Mutating a minibinder against a bacterial hotdog fold thioesterase

The starting design was a 64-residue minibinder whose three helices lay against a helix, a strand and the nearby loops of a bacterial hotdog fold thioesterase.

Target sequence: MVQTIGIEYTAIGDDYLTAIMPVDRRTKQPAGLLHGGASVALAETLGSVASYLCVDAQQYDCVGLEINASHLRAVREGTVRGTARPIKLGKRMHVWEIKISDDRQRLVCVSRLTVAVVPKNNHNT

Starting binder: NEFAEIGRIFEAFAEGRRPEGLSEAEHREAKRIMDEVRARPELSFREKVRLASRELREFLRRRQ

The predicted pose of the binder on its target:
Amino acid sequence: MVQTIGIEYTAIGDDYLTAIMPVDRRTKQPAGLLHGGASVALAETLGSVASYLCVDAQQYDCVGLEINASHLRAVREGTVRGTARPIKLGKRMHVWEIKISDDRQRLVCVSRLTVAVVPKNNHNT
Amino acid sequence: NEFAEIGRIFEAFAEGRRPEGLSEAEHREAKRIMDEVRARPELSFREKVRLASRELREFLRRRQ
């Protein structure tokens, strides 16, 4: 999905990940505007990658539990930039805030992703 | 940009995929680096990201 819609990471900071996504044929709805679902895909990707980096894959899996989004501005062309920052990094749960902005740094979408950190099923005999 | 390549590697592994442009052996070594950094509980999110990025960049540089 991510390669299909052209997400590209541009910054990795102290407590955040930032990526851009083009507003083009891959991400637009039929009326020519950035599809709200593409914004949600960007948000979920950023938060999921961030959670992946925070857990030991030998002991835990990350499972998306819930994502919400408020779509605040229409975008017709150019790129959008999403930044994921932690709200909570618990042992069993991560909560990420994702803010997506346009080329003029105006808010396009605000999102919250909840990720469950679940023990891997090591069912041995 | 340097973040683009490293970010693609992070993303591919988070999705359970092989990062594009790596051989099977290179994929195993990159995964080993990621898993070792991620498994260190004393490192913060920032520290894990910075260390994994540094180690992956060193690895990718050497394969050339």
């Amino acid at each position: 999905m991510v390669q299909t819609i052209g997400i590209e990471y541009t910054a990795i900071g102290d407590d955040y990940l930032t990526a851009i996504m083009p507003v083009d044929r891959r991400t637009k709805q039929p009326a020519g505007l950035l599809h709200g679902g593409a914004s949600v895909a960007l948000a979920e990707t950023l938060g999921s990658v961030a959670s992946y980096l925070c857990v030991d894959a030998q002991q835990y899996d990350c499972v998306g539990l819930e994502i919400n989004a408020s779509h605040l501005r229409a975008v017709r062309e150019g790129t959008v930039r999403g930044t994921a920052r932690p709200i909570k990094l618990g042992k069993r749960m991560h909560v990420w805030e994702i803010k997506i902005s346009d080329d003029r740094q105006r808010l396009v979408c605000v999102s919250r992703l909840t990720v469950a950190v679940v023990p891997k099923n090591n069912h041995n005999t | 940009n340097e973040f683009a390549e490293i970010g693609r590697i992070f993303e591919a592994f988070a999705e359970g995929r092989r990062p594009e442009g790596l051989s099977e052996a290179e994929h195993r070594e990159a995964k080993r680096i990621m898993d070792e950094v991620r498994a260190r509980p004393e490192l913060s999110f920032r520290e894990k990201v910075r260390l994994a990025s540094r180690e992956l960049r060193e690895f990718l540089r050497r394969r050339q």

From the binder's first helix, Phe3 rested on target residues 10 to 12, Phe10 on the target's Ile12 and Leu53, and Ala14 on its Val49 and Tyr52. The second helix brought Arg38 to the end of the target helix. From the third, Phe45 sat among target residues including Ala50, Cys54 and Trp96, while Arg46 formed a salt bridge with the target's Asp14.

All structures and effects described here came from computation, and none was confirmed by experiment. Each candidate was built from the best design so far, called the parent, and compared with it.

The first candidate, Arg38Phe, was predicted to destabilize the complex severely. The arginine had hydrogen-bonded to the backbone of the target's Tyr52 and Val55, and to the Tyr52 side chain. With phenylalanine, the binder could not be placed reliably. Exposed carbonyls at a helix end welcome a positively charged hydrogen-bond donor, which a phenyl ring cannot supply.

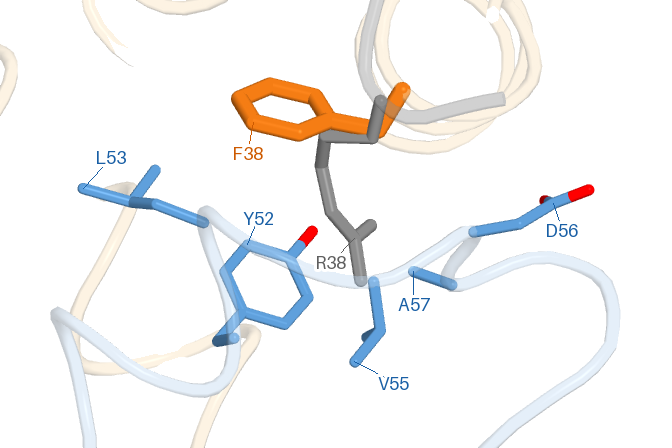
Arg38Phe near target Tyr52 and Val55, with the old side chain gray, the new one orange and target residues blue. The close-ups each come from a single predicted structure, whose polar contacts are dashed; only those that persist from model to model count as bonds in the text.

Glu11Asp, in the first helix, was predicted to leave stability about where it was. Glutamate had lain against the target's Tyr9, Thr45 and Val49, whereas the shorter aspartate met Val2 instead. Those original contacts seemed dispensable, but the parent was kept.

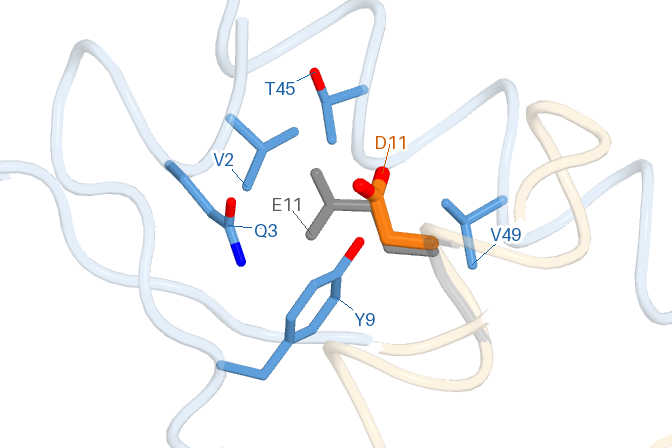
Glu11Asp with target Val2, Tyr9, Thr45 and Val49.

Reversing a charge with Arg38Glu was predicted to be strongly destabilizing. The hydrogen bonds to the target's Tyr52 and Val55 gave way to an uncertain binding arrangement. A carboxylate cannot donate to backbone carbonyls and would probably be repelled by them.

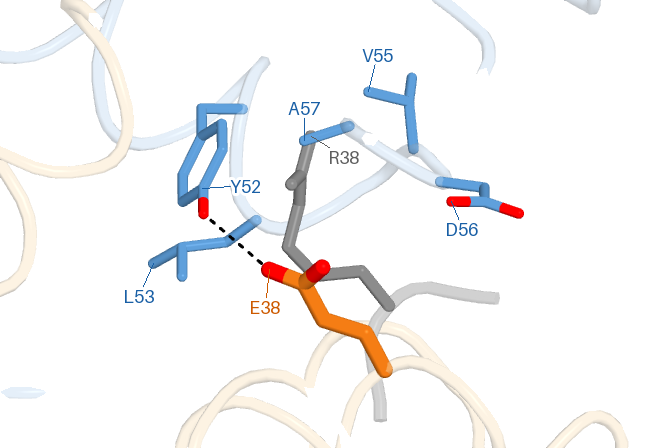
Arg38Glu beside target Tyr52, Leu53 and Val55.

For Asp35Gly, in the second helix, the prediction was a plainly less stable complex. Aspartate had only grazed the target's Tyr52 and Ala57, and glycine made no lasting contact. Elsewhere, the binder's Lys48 lost its hydrogen bond to the backbone of target Cys54. Glycine favors helices poorly, so it may have loosened the segment carrying Arg38.

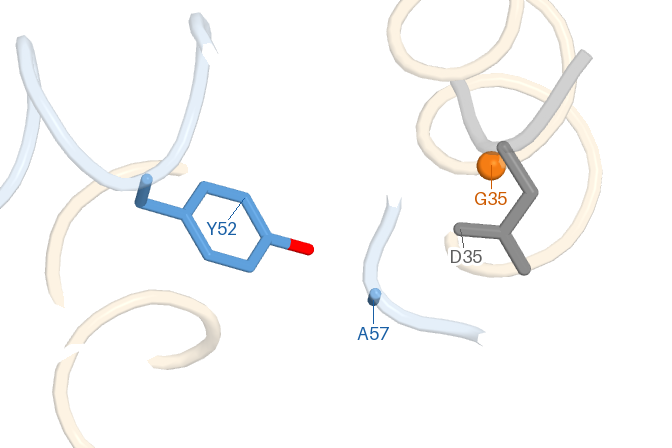
Asp35Gly with target Tyr52 and Ala57.

Glu11Met was also predicted to destabilize the complex. Methionine kept glutamate's contacts with the target's Tyr9, Thr45 and Val49 and added Val2, but contacts shifted elsewhere, with the binder's Phe3 leaving target Ile12 and its Ala39 leaving target Asp56. Extra hydrophobic contact at this position apparently did not improve the overall fit.

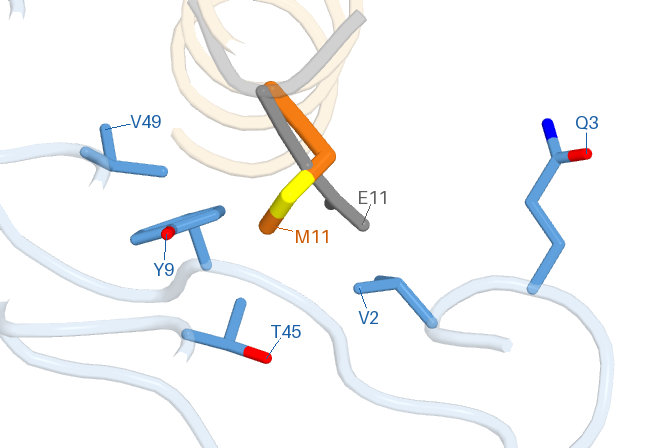
Glu11Met among target Val2, Tyr9, Thr45 and Val49.

One candidate combined Phe3Leu, Gly7Ala and Glu15Tyr, and together they were predicted to lower the stability of the complex. Leucine covered the same stretch of target strand as phenylalanine, while alanine and tyrosine replaced glancing contacts with firmer ones, at target Tyr9 and Thr45 respectively. However, the binder's Ala4 came away from target Glu8, and its Arg38 from target Leu53 and Val55. No single mutation could be blamed.

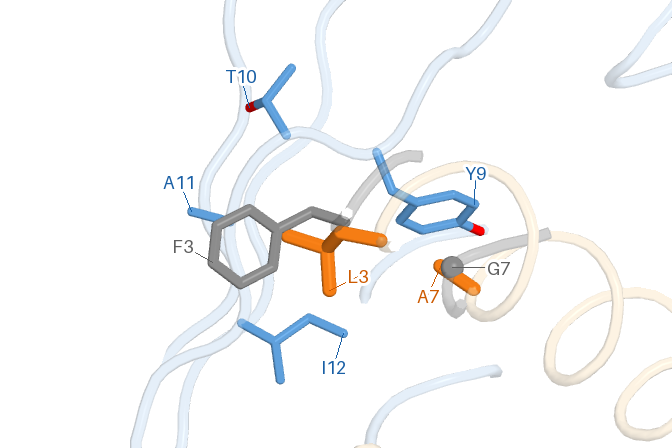
Phe3Leu and Gly7Ala along target Tyr9, Thr10, Ala11 and Ile12.

A large destabilization was predicted for Phe10Gln. The phenyl ring had bridged the target's Ile12 and Leu53, and without it no dependable binding position emerged. A polar amide is probably a poor cover for that hydrophobic patch between strand and helix.

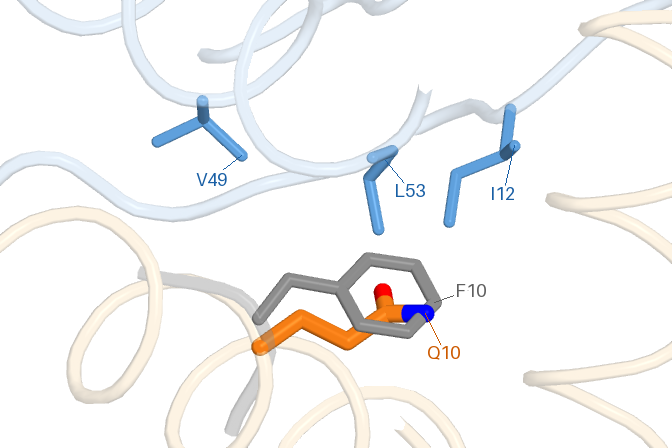
Phe10Gln, laid onto the parent's pose, with target Ile12, Val49 and Leu53.

Ser53Thr, in the third helix, was predicted to stabilize the complex, and this candidate became the parent. Both serine and threonine only brushed the target's Ile12, and the binder's Phe45 lost its contact with target Leu53. The contacts did not explain the gain.

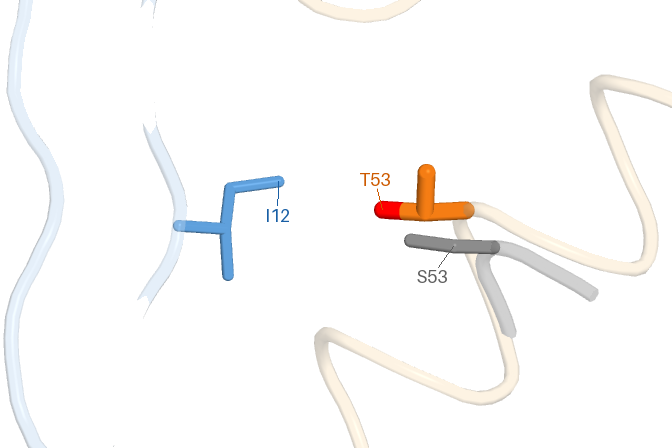
Ser53Thr near target Ile12.

With Ala39Val, the complex was predicted to become much less stable. Alanine had sat against the target's Asp56, while the valine variant had no trustworthy placement. The branched side chain may have been too bulky for that spot, or less comfortable in the helix next to the binder's Arg38.

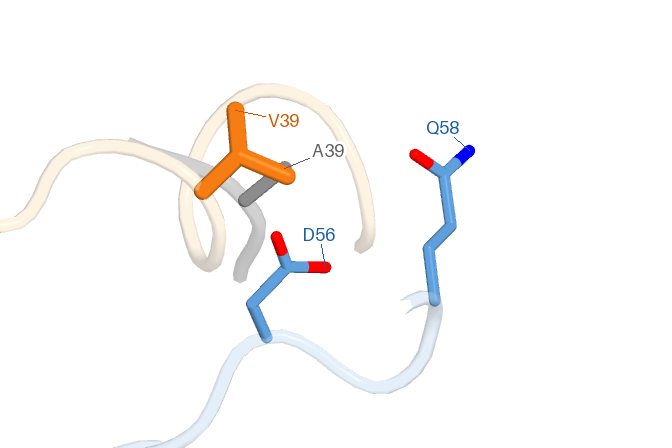
Ala39Val beside target Asp56 and Gln58.

The binder mutation Val49Leu was predicted to stabilize the complex greatly, and it was carried forward. In the parent, valine had scarcely reached the target's Ile12 and Leu53. Leucine settled against target Ile12 and Asp15, and the binder's Phe10 gained a contact with target Leu17. The longer side chain probably filled space that valine had left open at the edge of the hydrophobic patch.

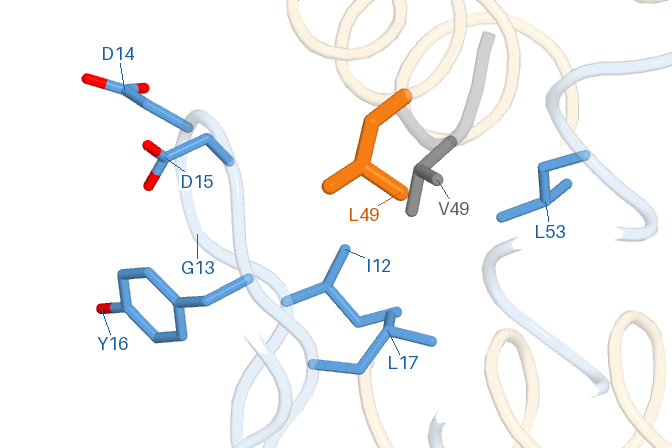
Val49Leu with target Ile12, Asp15, Leu17 and Leu53.

Glu11Gln, Glu42Thr and Ala52Leu came as a set, which was predicted to stabilize the complex and was kept in the new parent. Glutamine retained the contact with target Val2 and the hydrogen bond to target Tyr9 that glutamate made by this stage, but let go of target Thr45 and Val49. Binder position 42, in a loop, stayed clear of the target. Leu52 reached the target's Leu53, which alanine had not. That added hydrophobic contact was a plausible contributor, though none of the mutations was tested alone.

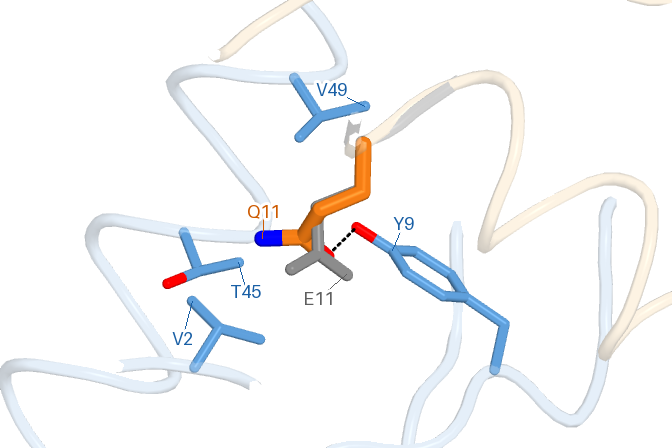
Glu11Gln with target Val2, Tyr9, Thr45 and Val49.

Arg18Pro made no appreciable difference to predicted stability, so the parent stayed. Neither residue held any contact with the target, and this binder loop seemed able to accommodate proline's restricted backbone.

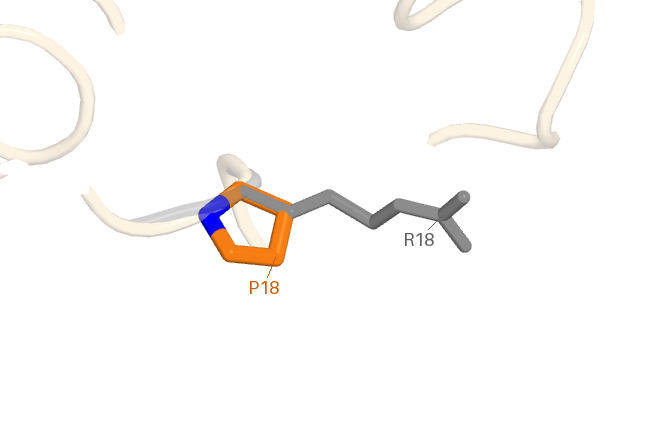
Arg18Pro, with no target residue close enough to be drawn.

Together, Arg8Tyr, Arg38Lys and Arg46Gln were predicted to destabilize the complex sharply. In the parent, Arg8 had just skimmed target Tyr9, Arg38 had hydrogen-bonded to target Tyr52 and Val55, and Arg46 had formed salt bridges with target Asp14 and Asp15. The variant's position on the target was unresolved. Neutral glutamine cannot form salt bridges, which offered one explanation, but this candidate could not separate the mutations.

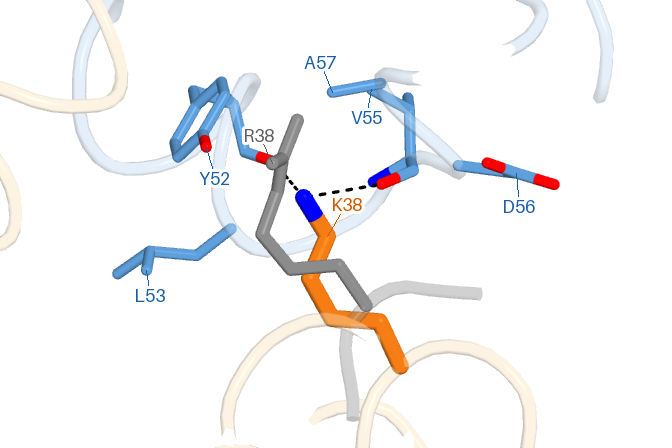
Arg38Lys, one of this candidate's mutations, near target Tyr52, Val55 and Asp56.

Gln11Leu was predicted to bring a large loss of stability. Leucine touched the target's Val2 and Tyr9 but could not keep glutamine's hydrogen bond to Tyr9, and the binder's Phe3 slipped off target Thr10. Taken with the methionine and aspartate results, this suggested that the site preferred a polar side chain to a hydrophobic one.

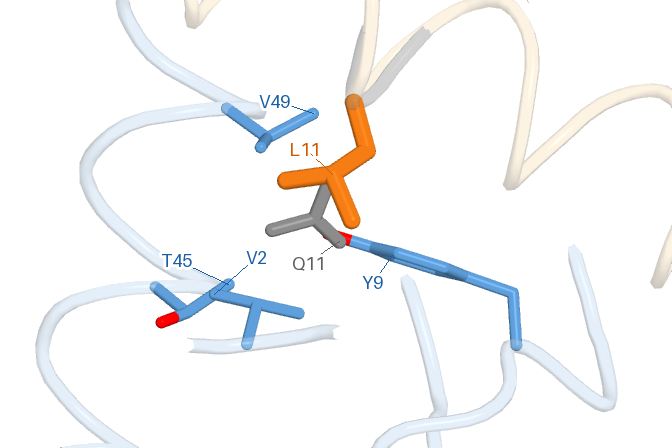
Gln11Leu with target Val2, Tyr9, Thr45 and Val49.

Phe45Lys was predicted to be heavily destabilizing. Phenylalanine had nestled among the target's Asp15, Ala50, Cys54, Pro86, Leu89 and Trp96. Lysine kept only Cys54 and Leu89 of these and picked up His94. The binder also lost the salt bridge from Arg46 to target Asp14 and the hydrogen bond from Lys48 to target Cys54. A flexible, charged chain likely filled this mostly hydrophobic pocket poorly and unsettled its neighbors.

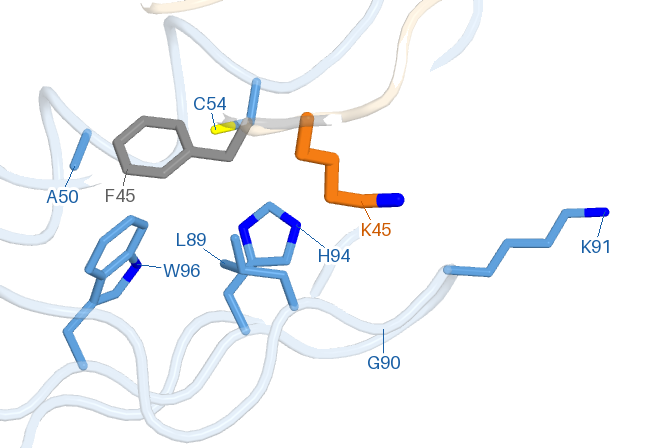
Phe45Lys among target Ala50, Cys54, Leu89, His94 and Trp96.

Predicted stability hardly moved with Ala14Phe, and the mutation was not adopted. The ring kept alanine's contacts with the target's Val49 and Tyr52 and extended to Ser48. There appeared to be room for bulk here, but no reward for it.

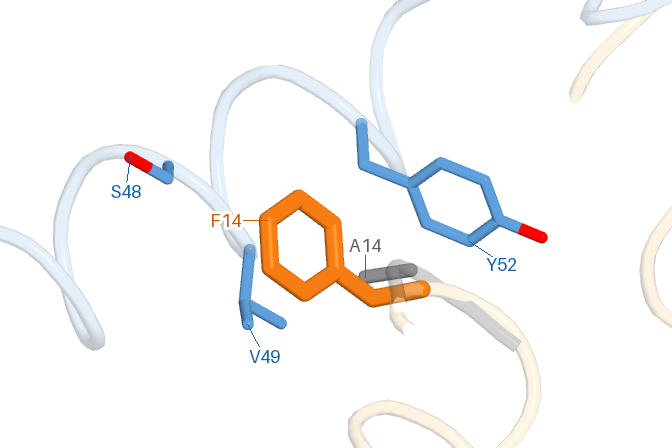
Ala14Phe against target Ser48, Val49 and Tyr52.

On its own, Arg38Lys was predicted to leave the complex about as stable as before, and the parent kept its arginine. Lysine preserved the hydrogen bonds to the backbone of target Tyr52 and Val55, losing only the one to the Tyr52 side chain. A positively charged donor therefore seemed to be what mattered. The earlier triple mutant's loss probably involved Arg8Tyr, Arg46Gln or their combination with the lysine.

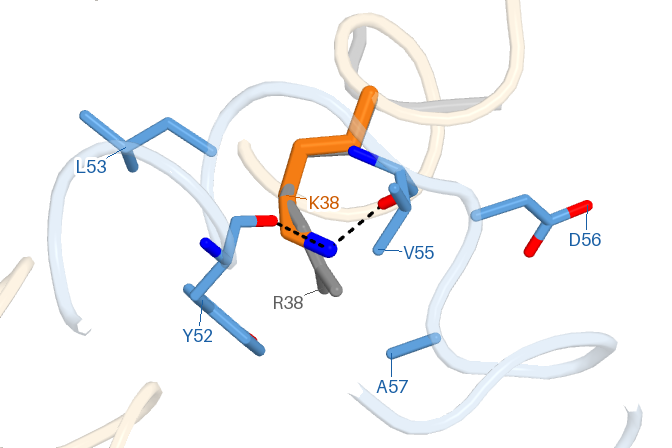
Arg38Lys beside target Tyr52, Leu53 and Val55.

The best design overall carried Glu11Gln, Glu42Thr, Val49Leu, Ala52Leu and Ser53Thr. It was predicted to form a far more stable complex than the starting design, with a confidently modelled interface.

Final binder: NEFAEIGRIFQAFAEGRRPEGLSEAEHREAKRIMDEVRARPTLSFREKLRLLTRELREFLRRRQ

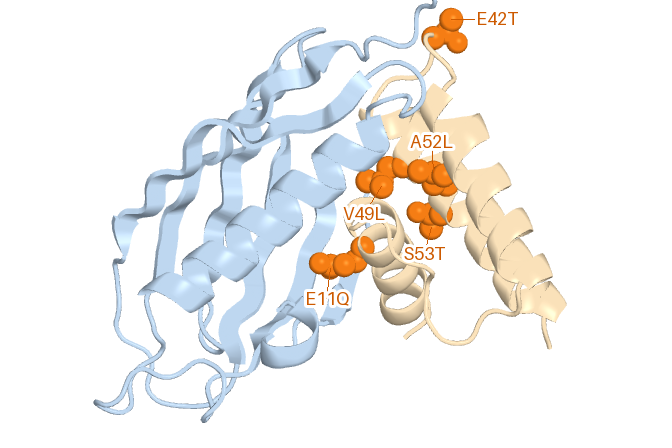
The final complex, with the target pale blue, the binder pale orange and side chains that differ from the start as orange spheres.

For this target, the predictions favored a hydrophobic center with polar anchors around it. On the binder, that meant Phe45 in the pocket lined by target Ala50, Cys54, Pro86, Leu89 and Trp96, and Phe10 and Leu49 over the patch formed by target Ile12, Leu17 and Leu53. Binder position 38 needed arginine or lysine facing the backbone of target Tyr52 and Val55, and position 11 did best with a polar residue near target Tyr9. Threonine was preferred to serine at binder position 53, for unclear reasons. The binder's Arg46, paired with target Asp14 and Asp15, and its Leu52, against target Leu53, looked worth keeping, though neither was tested in isolation.

The predictions disfavored polar or charged replacements for the binder's Phe10 and Phe45, an aromatic or acidic residue at 38, a hydrophobic one at 11, valine in place of the small Ala39, and glycine at 35. Added bulk paid off when it reached the hydrophobic patch from position 49, but brought no predicted benefit at position 14.